Biochemist: What surface of the target does the binder cover?

Structural biologist: The target is a toxin from Devosia, possibly just one domain of it. Our nanobody covers a largely hydrophobic loop and neighbouring strands bearing arginines and a tryptophan. Every structure and binding outcome we discuss is predicted, not measured.

Biochemist: The target sequence is: MPPPRISPAAQQDIDEIYLYGVLTYGPKQADSYTNSLRGAVLLIAEHPFMGRERDEVRPPIRLWHHEAHHLFYDLIDGTVVVQRVLHHSADWTELF

The starting nanobody, numbered sequentially along its chain, is: QVQLVESGGGLVQAGGSLRLSCAASGSTSSIQITGWYRQAPGKQRELVAAIHNDGDTEYADSVKGRFTLSRDNAKNTVYLQMNSLKPEDTAVYYCNVIQHGSYWGQGTQVTVSS

This is the structural model for those sequences.
């Protein structure tokens, strides 16, 4: 199973989620949530179909809803690449 | 916790049909996706078909038109109808459910003889 990759933009998204969590809920809860995001990325790598394909953008991207956030990913040469991790209320179509 | 019971595997001649069942029990209300995977000897496990909780389905290209998923919500059971079976469909078929993580059945052997 090829390991999933995190794009630079997605890593920045995750870093910002962590910082917000630390400042709002404390480091223990921020660590717990960030670990759950990593778990979701690994689950996606094992089951790439689990996210629904969204053709609101070109090329289409797959979206998986994880608690407060959407993970946006695609398959590049058989590898899952997480492209963005955005709050589920975000208007994401202009970002792709 | 979810427990999965697979059934319906067996030996069949090429061109024949089998119907696999995956019955889920336990904490089933949070299941989001139920899928069938298969693994042939010496090969990596591959997705065959999956059904989302809203009924949307996905199929591997190699089985499209031949395999059909259906779901019986009253029985918490997902069925894989496999028609026009080919020797290359020979594999152990695994049921998988996705909730907070994933849960696997023990697998059921499907053997298609020429």

Is the nanobody's p.Ile33Arg mutant a stronger or weaker binder?

Structural biologist: Weaker, by prediction. Ile33 in CDR1 rests against the target's Phe49 and Met50, whereas the mutant has no reliable pose. A charge probably suits that greasy patch poorly.

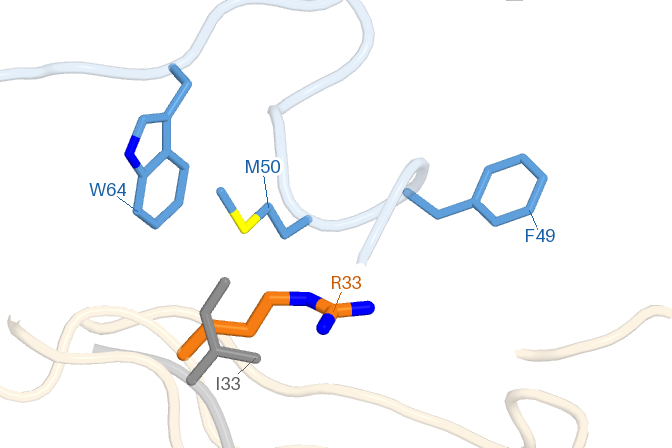
The p.Ile33Arg change near target Phe49, Met50 and Trp64, with the old side chain gray, the new one orange and target residues blue. In every panel, a dashed line is a polar contact in that particular model; the text goes by what most predictions agree on, which may be fewer bonds.

Biochemist: Would you expect p.His52Arg with p.Asn96Asp to destabilise the complex?

Structural biologist: Yes, it is likely destabilised. The binder's His52 in CDR2 hydrogen-bonds to and packs against the target's Arg52, while Asn96 in CDR3 grazes target His47. The mutant cannot be placed confidently. Arginine facing arginine may repel, but either change could be responsible.

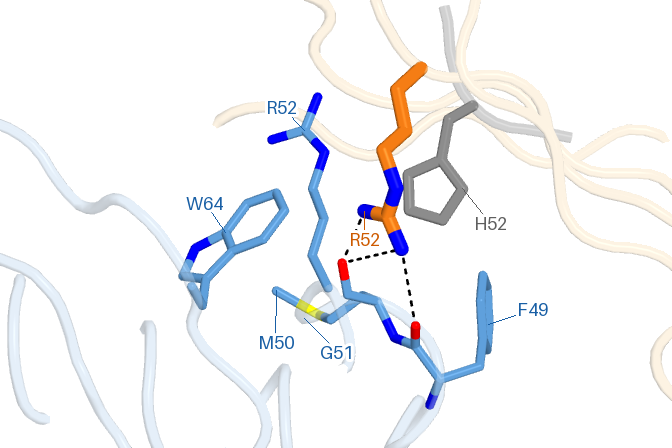
The p.His52Arg change beside target Phe49, Met50, Gly51, Arg52 and Trp64.

Biochemist: How does p.Asp54Lys with p.Asn96Glu compare with the starting design?

Structural biologist: It probably underperforms. Asp54 in CDR2 forms a salt bridge with target Arg52, which lysine cannot do, and the other change puts an acid near target His47. With an uncertain pose, I cannot separate their effects.

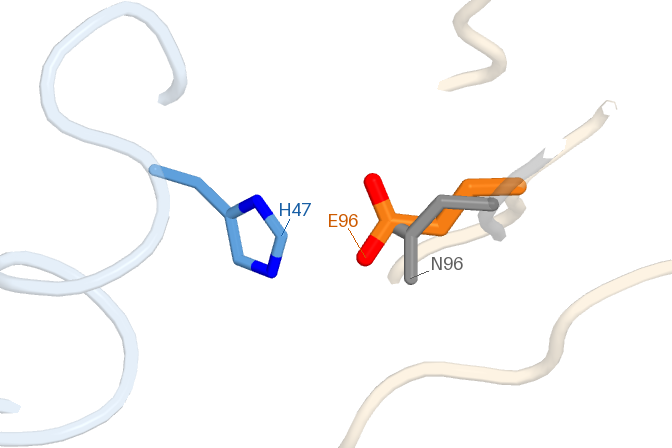
The p.Asn96Glu change beside target His47.

Biochemist: Would p.Gln32Trp with p.Asn53Glu bind less well?

Structural biologist: No, about as well in the prediction. Tryptophan leans on target Trp64, just as Gln32 in CDR1 does. In CDR2, Asn53 only brushes target Arg52, and glutamate finds no lasting partner. We keep the starting design.

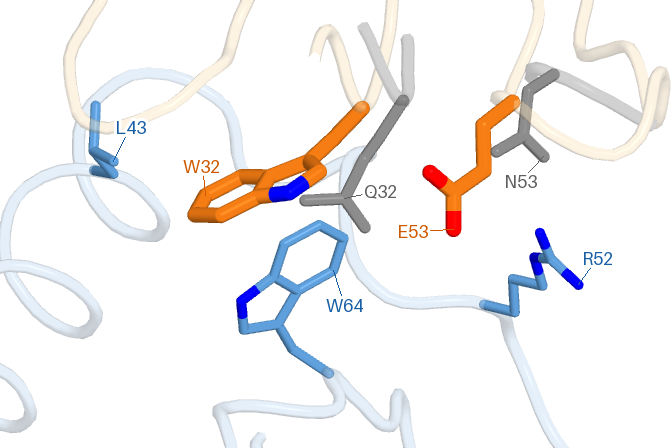
The p.Gln32Trp and p.Asn53Glu changes with target Leu43, Arg52 and Trp64.

Biochemist: Should I expect p.Asn96Ser with p.Ser102His to boost binding?

Structural biologist: No, expect a decline. Both CDR3 residues lightly touch target His47, and Ser102 also skims target Leu43 and Glu46. Histidine might crowd that spot, but the mutant has no dependable pose to show it.

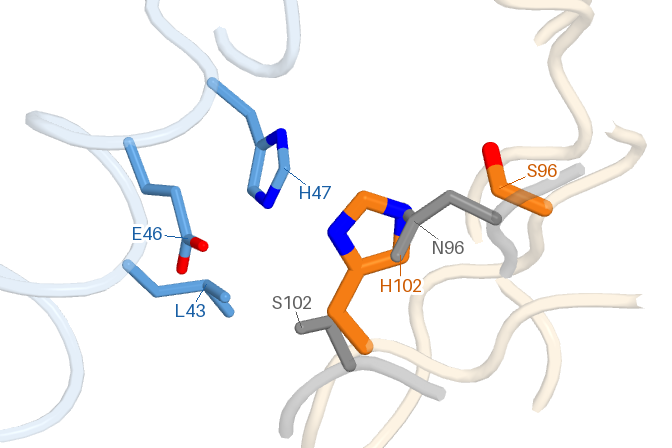
The p.Ser102His and p.Asn96Ser changes near target Leu43, Glu46 and His47.

Biochemist: Is p.Gln32Phe stronger or weaker than the starting design?

Structural biologist: It is predicted to be weaker. Gln32 lies against target Trp64, and with phenylalanine the binder's position becomes uncertain. Bulk alone is a poor explanation, since the tryptophan mutant holds level.

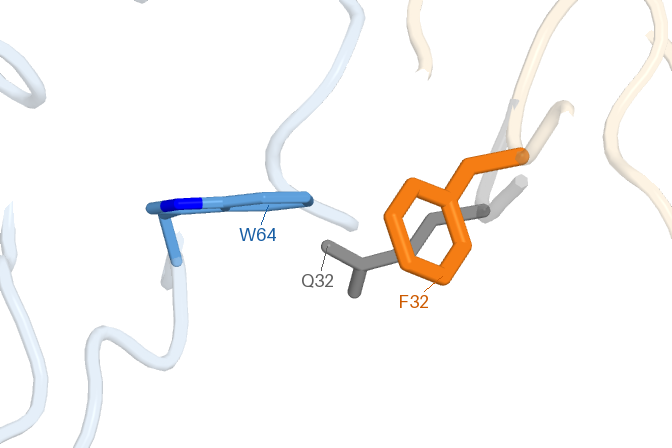
The p.Gln32Phe change beside target Trp64.

Biochemist: Would p.His52Tyr destabilise the complex?

Structural biologist: No, it is likely stabilised. Tyrosine keeps histidine's packing against target Arg52, but hydrogen-bonds to the backbone of target Phe49 instead of to that arginine. Its longer reach may let it anchor the loop while its ring stays against the arginine. This becomes the best design so far.

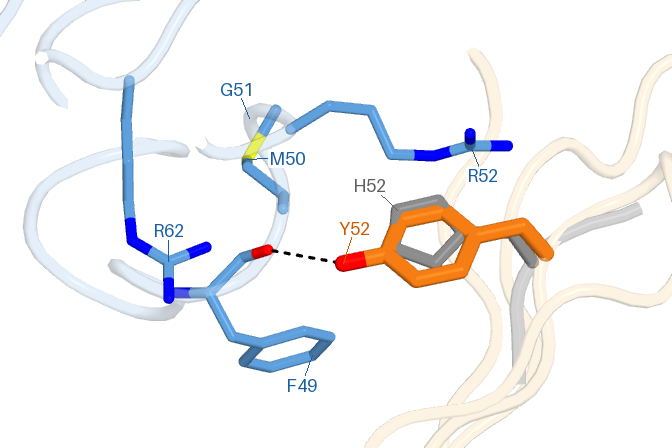
The p.His52Tyr change among target Phe49, Met50, Gly51, Arg52 and Arg62.

Biochemist: On that background, how do you rate p.Asp56Arg with p.Glu58Tyr?

Structural biologist: It probably underperforms by a wide margin. In the best design so far, these CDR2 acids form salt bridges, Asp56 with target Arg52 and Glu58 with target Arg62. The mutant has no trustworthy pose. Removing both acids and adding a positive charge plausibly mismatches this basic surface.

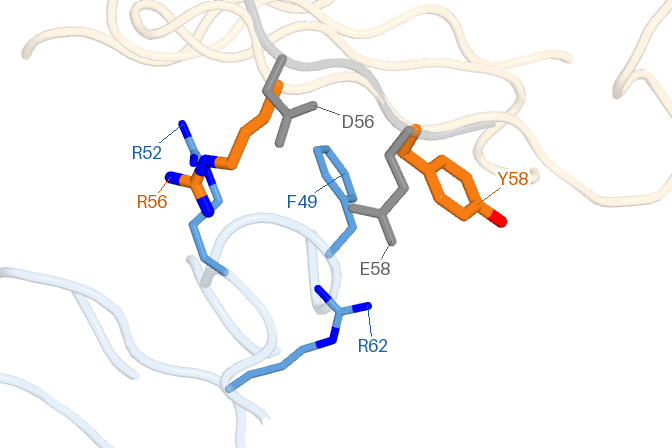
The p.Glu58Tyr and p.Asp56Arg changes laid onto the earlier design's pose, with target Phe49, Arg52 and Arg62.

Biochemist: Would p.Ile33Phe bind less well than the best design so far?

Structural biologist: No, it is predicted to bind far better. Isoleucine here touches target Phe49, Met50 and Trp64, and phenylalanine drops the tryptophan contact. The binder's Gln32 now packs on target His65 and hydrogen-bonds to its backbone, and Tyr52 meets target Gly51. Framework Tyr37 loses hold of target His47 and Phe49. I infer that the ring fits the hydrophobic patch better and reseats the binder. We carry it forward.

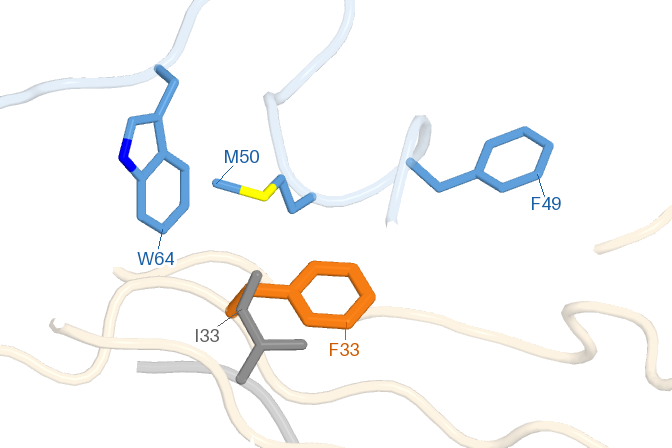
The p.Ile33Phe change with target Phe49, Met50 and Trp64.

Biochemist: Should I expect a boost from p.Gln32Tyr with p.Gln99Phe?

Structural biologist: No, expect a steep decline. Gln32 packs against target Trp64 and His65, with that backbone hydrogen bond, while Gln99 in CDR3 just reaches Trp64. The mutant cannot be positioned reliably. Losing Gln32's contacts may matter, though either ring could be at fault.

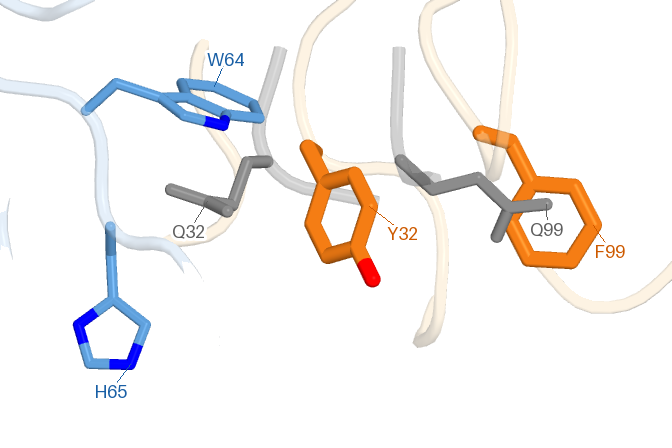
The p.Gln32Tyr and p.Gln99Phe changes near target Trp64 and His65.

Biochemist: Is p.Asp56His stronger or weaker than the best design so far?

Structural biologist: Stronger, the prediction says. By now Asp56 has no steady partner, whereas histidine packs against target Arg52. The binder's Tyr52 gains a hydrogen bond to target Arg62, while Asp54 stops packing on target Arg52 but keeps its salt bridge. A ring against the arginine seems more useful than an idle acid, and we keep it.

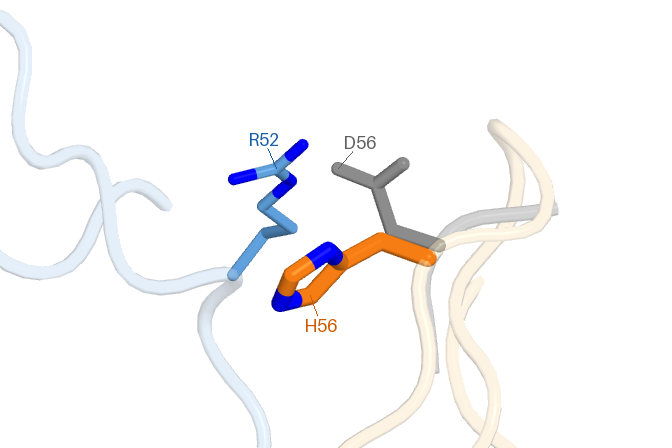
The p.Asp56His change beside target Arg52.

Biochemist: Would p.Tyr52His with p.Gly101Asp destabilise the complex?

Structural biologist: No, stability likely stays the same. Histidine still packs on target Gly51 and Arg52, and trades tyrosine's hydrogen bonds for one to the backbone of target Met50. The binder's Phe33 picks up target Trp64. Position 101 in CDR3 only grazes target Leu43 either way. Histidine seems workable here, though the changes could offset each other. Neither is kept.

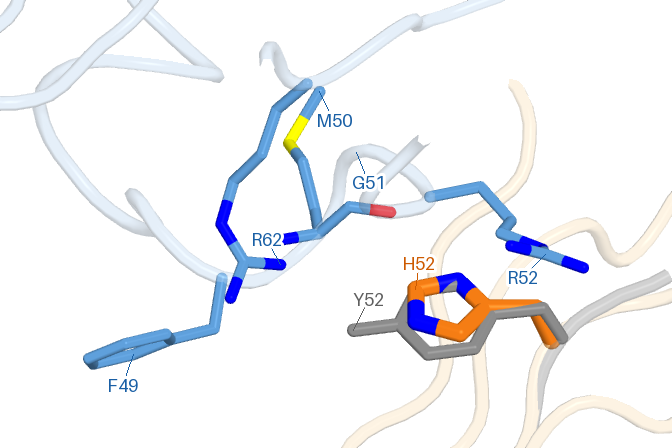
The p.Tyr52His change among target Phe49, Met50, Gly51, Arg52 and Arg62.

Biochemist: How does p.Asn53Asp with p.Gly101Lys compare with the best design so far?

Structural biologist: It probably outperforms it, so both changes stay. The contacts do not explain why: position 53 has no stable partner before or after, and lysine, like glycine, only skims target Leu43. Neither can take the credit alone.

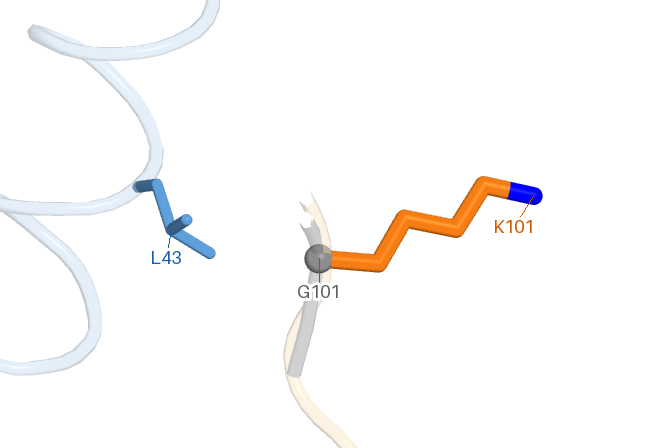
The p.Gly101Lys change near target Leu43.

Biochemist: Would p.Tyr52Ile bind less well?

Structural biologist: Yes, far less well in the prediction. Isoleucine still touches target Arg52, but loses the packing on target Gly51 and the hydrogen bonds to target Phe49 and Arg62. The binder's Phe33 shifts from Phe49 to Trp64, and Tyr37 regains its hydrogen bond to target His47. Hydrophobic bulk alone appears insufficient here.

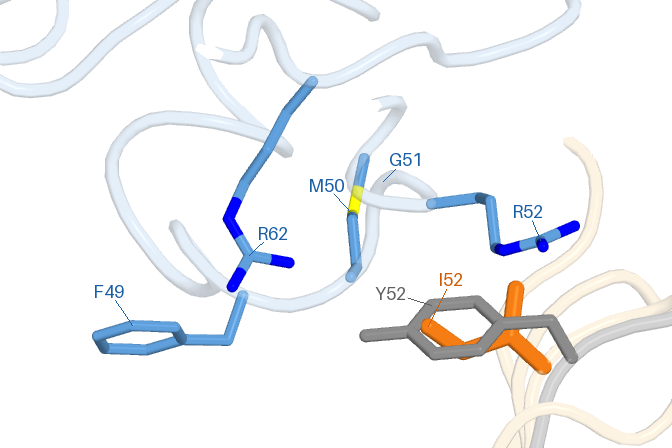
The p.Tyr52Ile change among target Phe49, Met50, Gly51, Arg52 and Arg62.

Biochemist: Should I expect p.Ser102Ala to boost binding?

Structural biologist: No, expect no change. Ser102 now hydrogen-bonds to and packs against target His47. Alanine keeps only the packing, which suggests the hydroxyl contributes little. Serine stays.

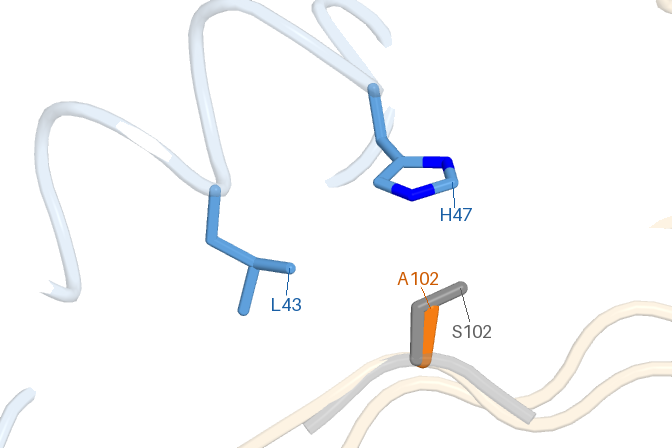
The p.Ser102Ala change near target Leu43 and His47.

Biochemist: Is p.Phe33Tyr with p.Ile98Leu stronger or weaker?

Structural biologist: Much weaker, as modelled. Yet tyrosine still meets target Phe49 and Met50, and leucine, like Ile98 in CDR3, meets target Leu43, His47, Met50 and Trp64. The contacts leave the drop unexplained. A buried hydroxyl or altered branching might spoil a snug fit.

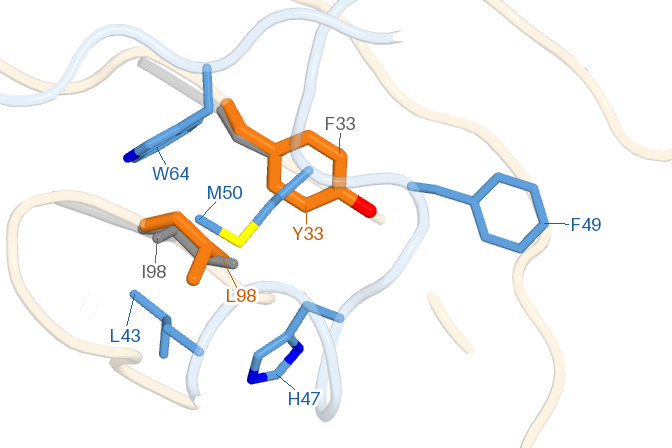
The p.Ile98Leu and p.Phe33Tyr changes with target Leu43, His47, Phe49, Met50 and Trp64.

Biochemist: Would p.Tyr52Arg destabilise the complex?

Structural biologist: Yes, it is likely destabilised greatly. Arginine hydrogen-bonds to the backbone of target Phe49, Met50 and Gly51 and packs on target Arg52. But where tyrosine hydrogen-bonds to target Arg62, it brings a like charge close, and the binder's Phe33 again leaves Phe49 for Trp64. Repulsion and poorer packing probably outweigh the new bonds.

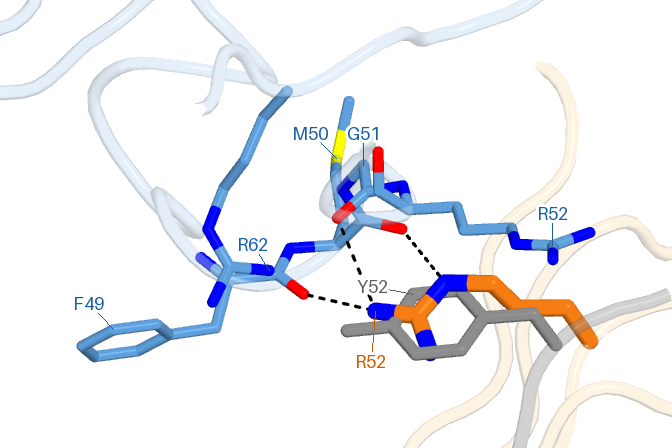
The p.Tyr52Arg change among target Phe49, Met50, Gly51, Arg52 and Arg62.

Biochemist: How does p.Glu58Gln compare with the best design so far?

Structural biologist: It probably matches it. Glu58 forms a salt bridge with target Arg62 but sits near the like-charged target Glu53. Glutamine avoids that repulsion and hydrogen-bonds to Arg62, while the binder's Tyr52 loses its bond to that arginine. Gains and losses may cancel, and glutamate stays.

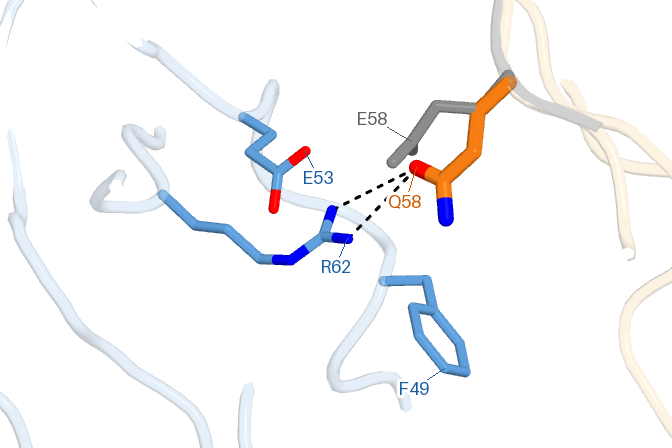
The p.Glu58Gln change with target Phe49, Glu53 and Arg62.

Biochemist: Which design is best overall?

Structural biologist: The one combining p.Ile33Phe, p.His52Tyr, p.Asn53Asp, p.Asp56His and p.Gly101Lys. It has a confidently modelled interface and is predicted to bind far better than the start.

Its sequence is: QVQLVESGGGLVQAGGSLRLSCAASGSTSSIQFTGWYRQAPGKQRELVAAIYDDGHTEYADSVKGRFTLSRDNAKNTVYLQMNSLKPEDTAVYYCNVIQHKSYWGQGTQVTVSS

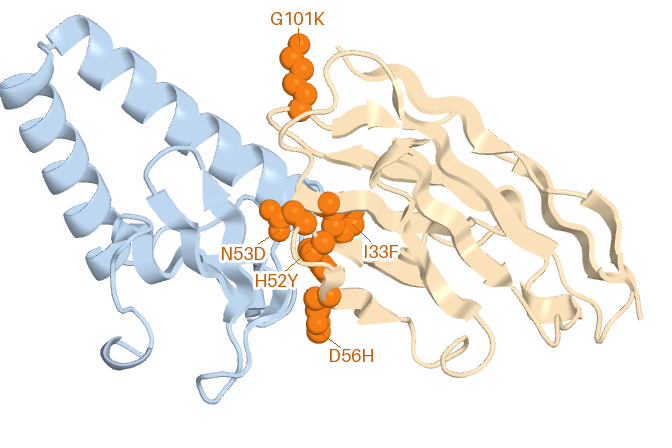
The whole final complex, with the target pale blue, the binder pale orange and side chains that differ from the start as orange spheres.

Biochemist: So what does this target want from a binder?

Structural biologist: The predictions favor close hydrophobic packing, with the binder's Phe33 on target Phe49 and Met50, and Ile98 against target Leu43, His47, Met50 and Trp64. Framework Leu47 and Trp104 add packing on target Phe49 and His47 respectively. Binder position 52 suits a ring that can hydrogen-bond to the loop backbone, preferably tyrosine.

Around that core, they favor the binder's Asp54 and His56 against target Arg52, glutamate or glutamine at 58 facing target Arg62, and Gln32 reaching target His65. Serine or alanine serves at 102. Asp53 and Lys101 are favored as a pair, for unclear reasons.

They disfavor arginine at binder positions 33 and 52, isoleucine at 52 and phenylalanine at 32. Be wary of swapping CDR2 acids for positive charges, altering Asn96, or making even conservative changes at 33 and 98, although that evidence comes from paired changes.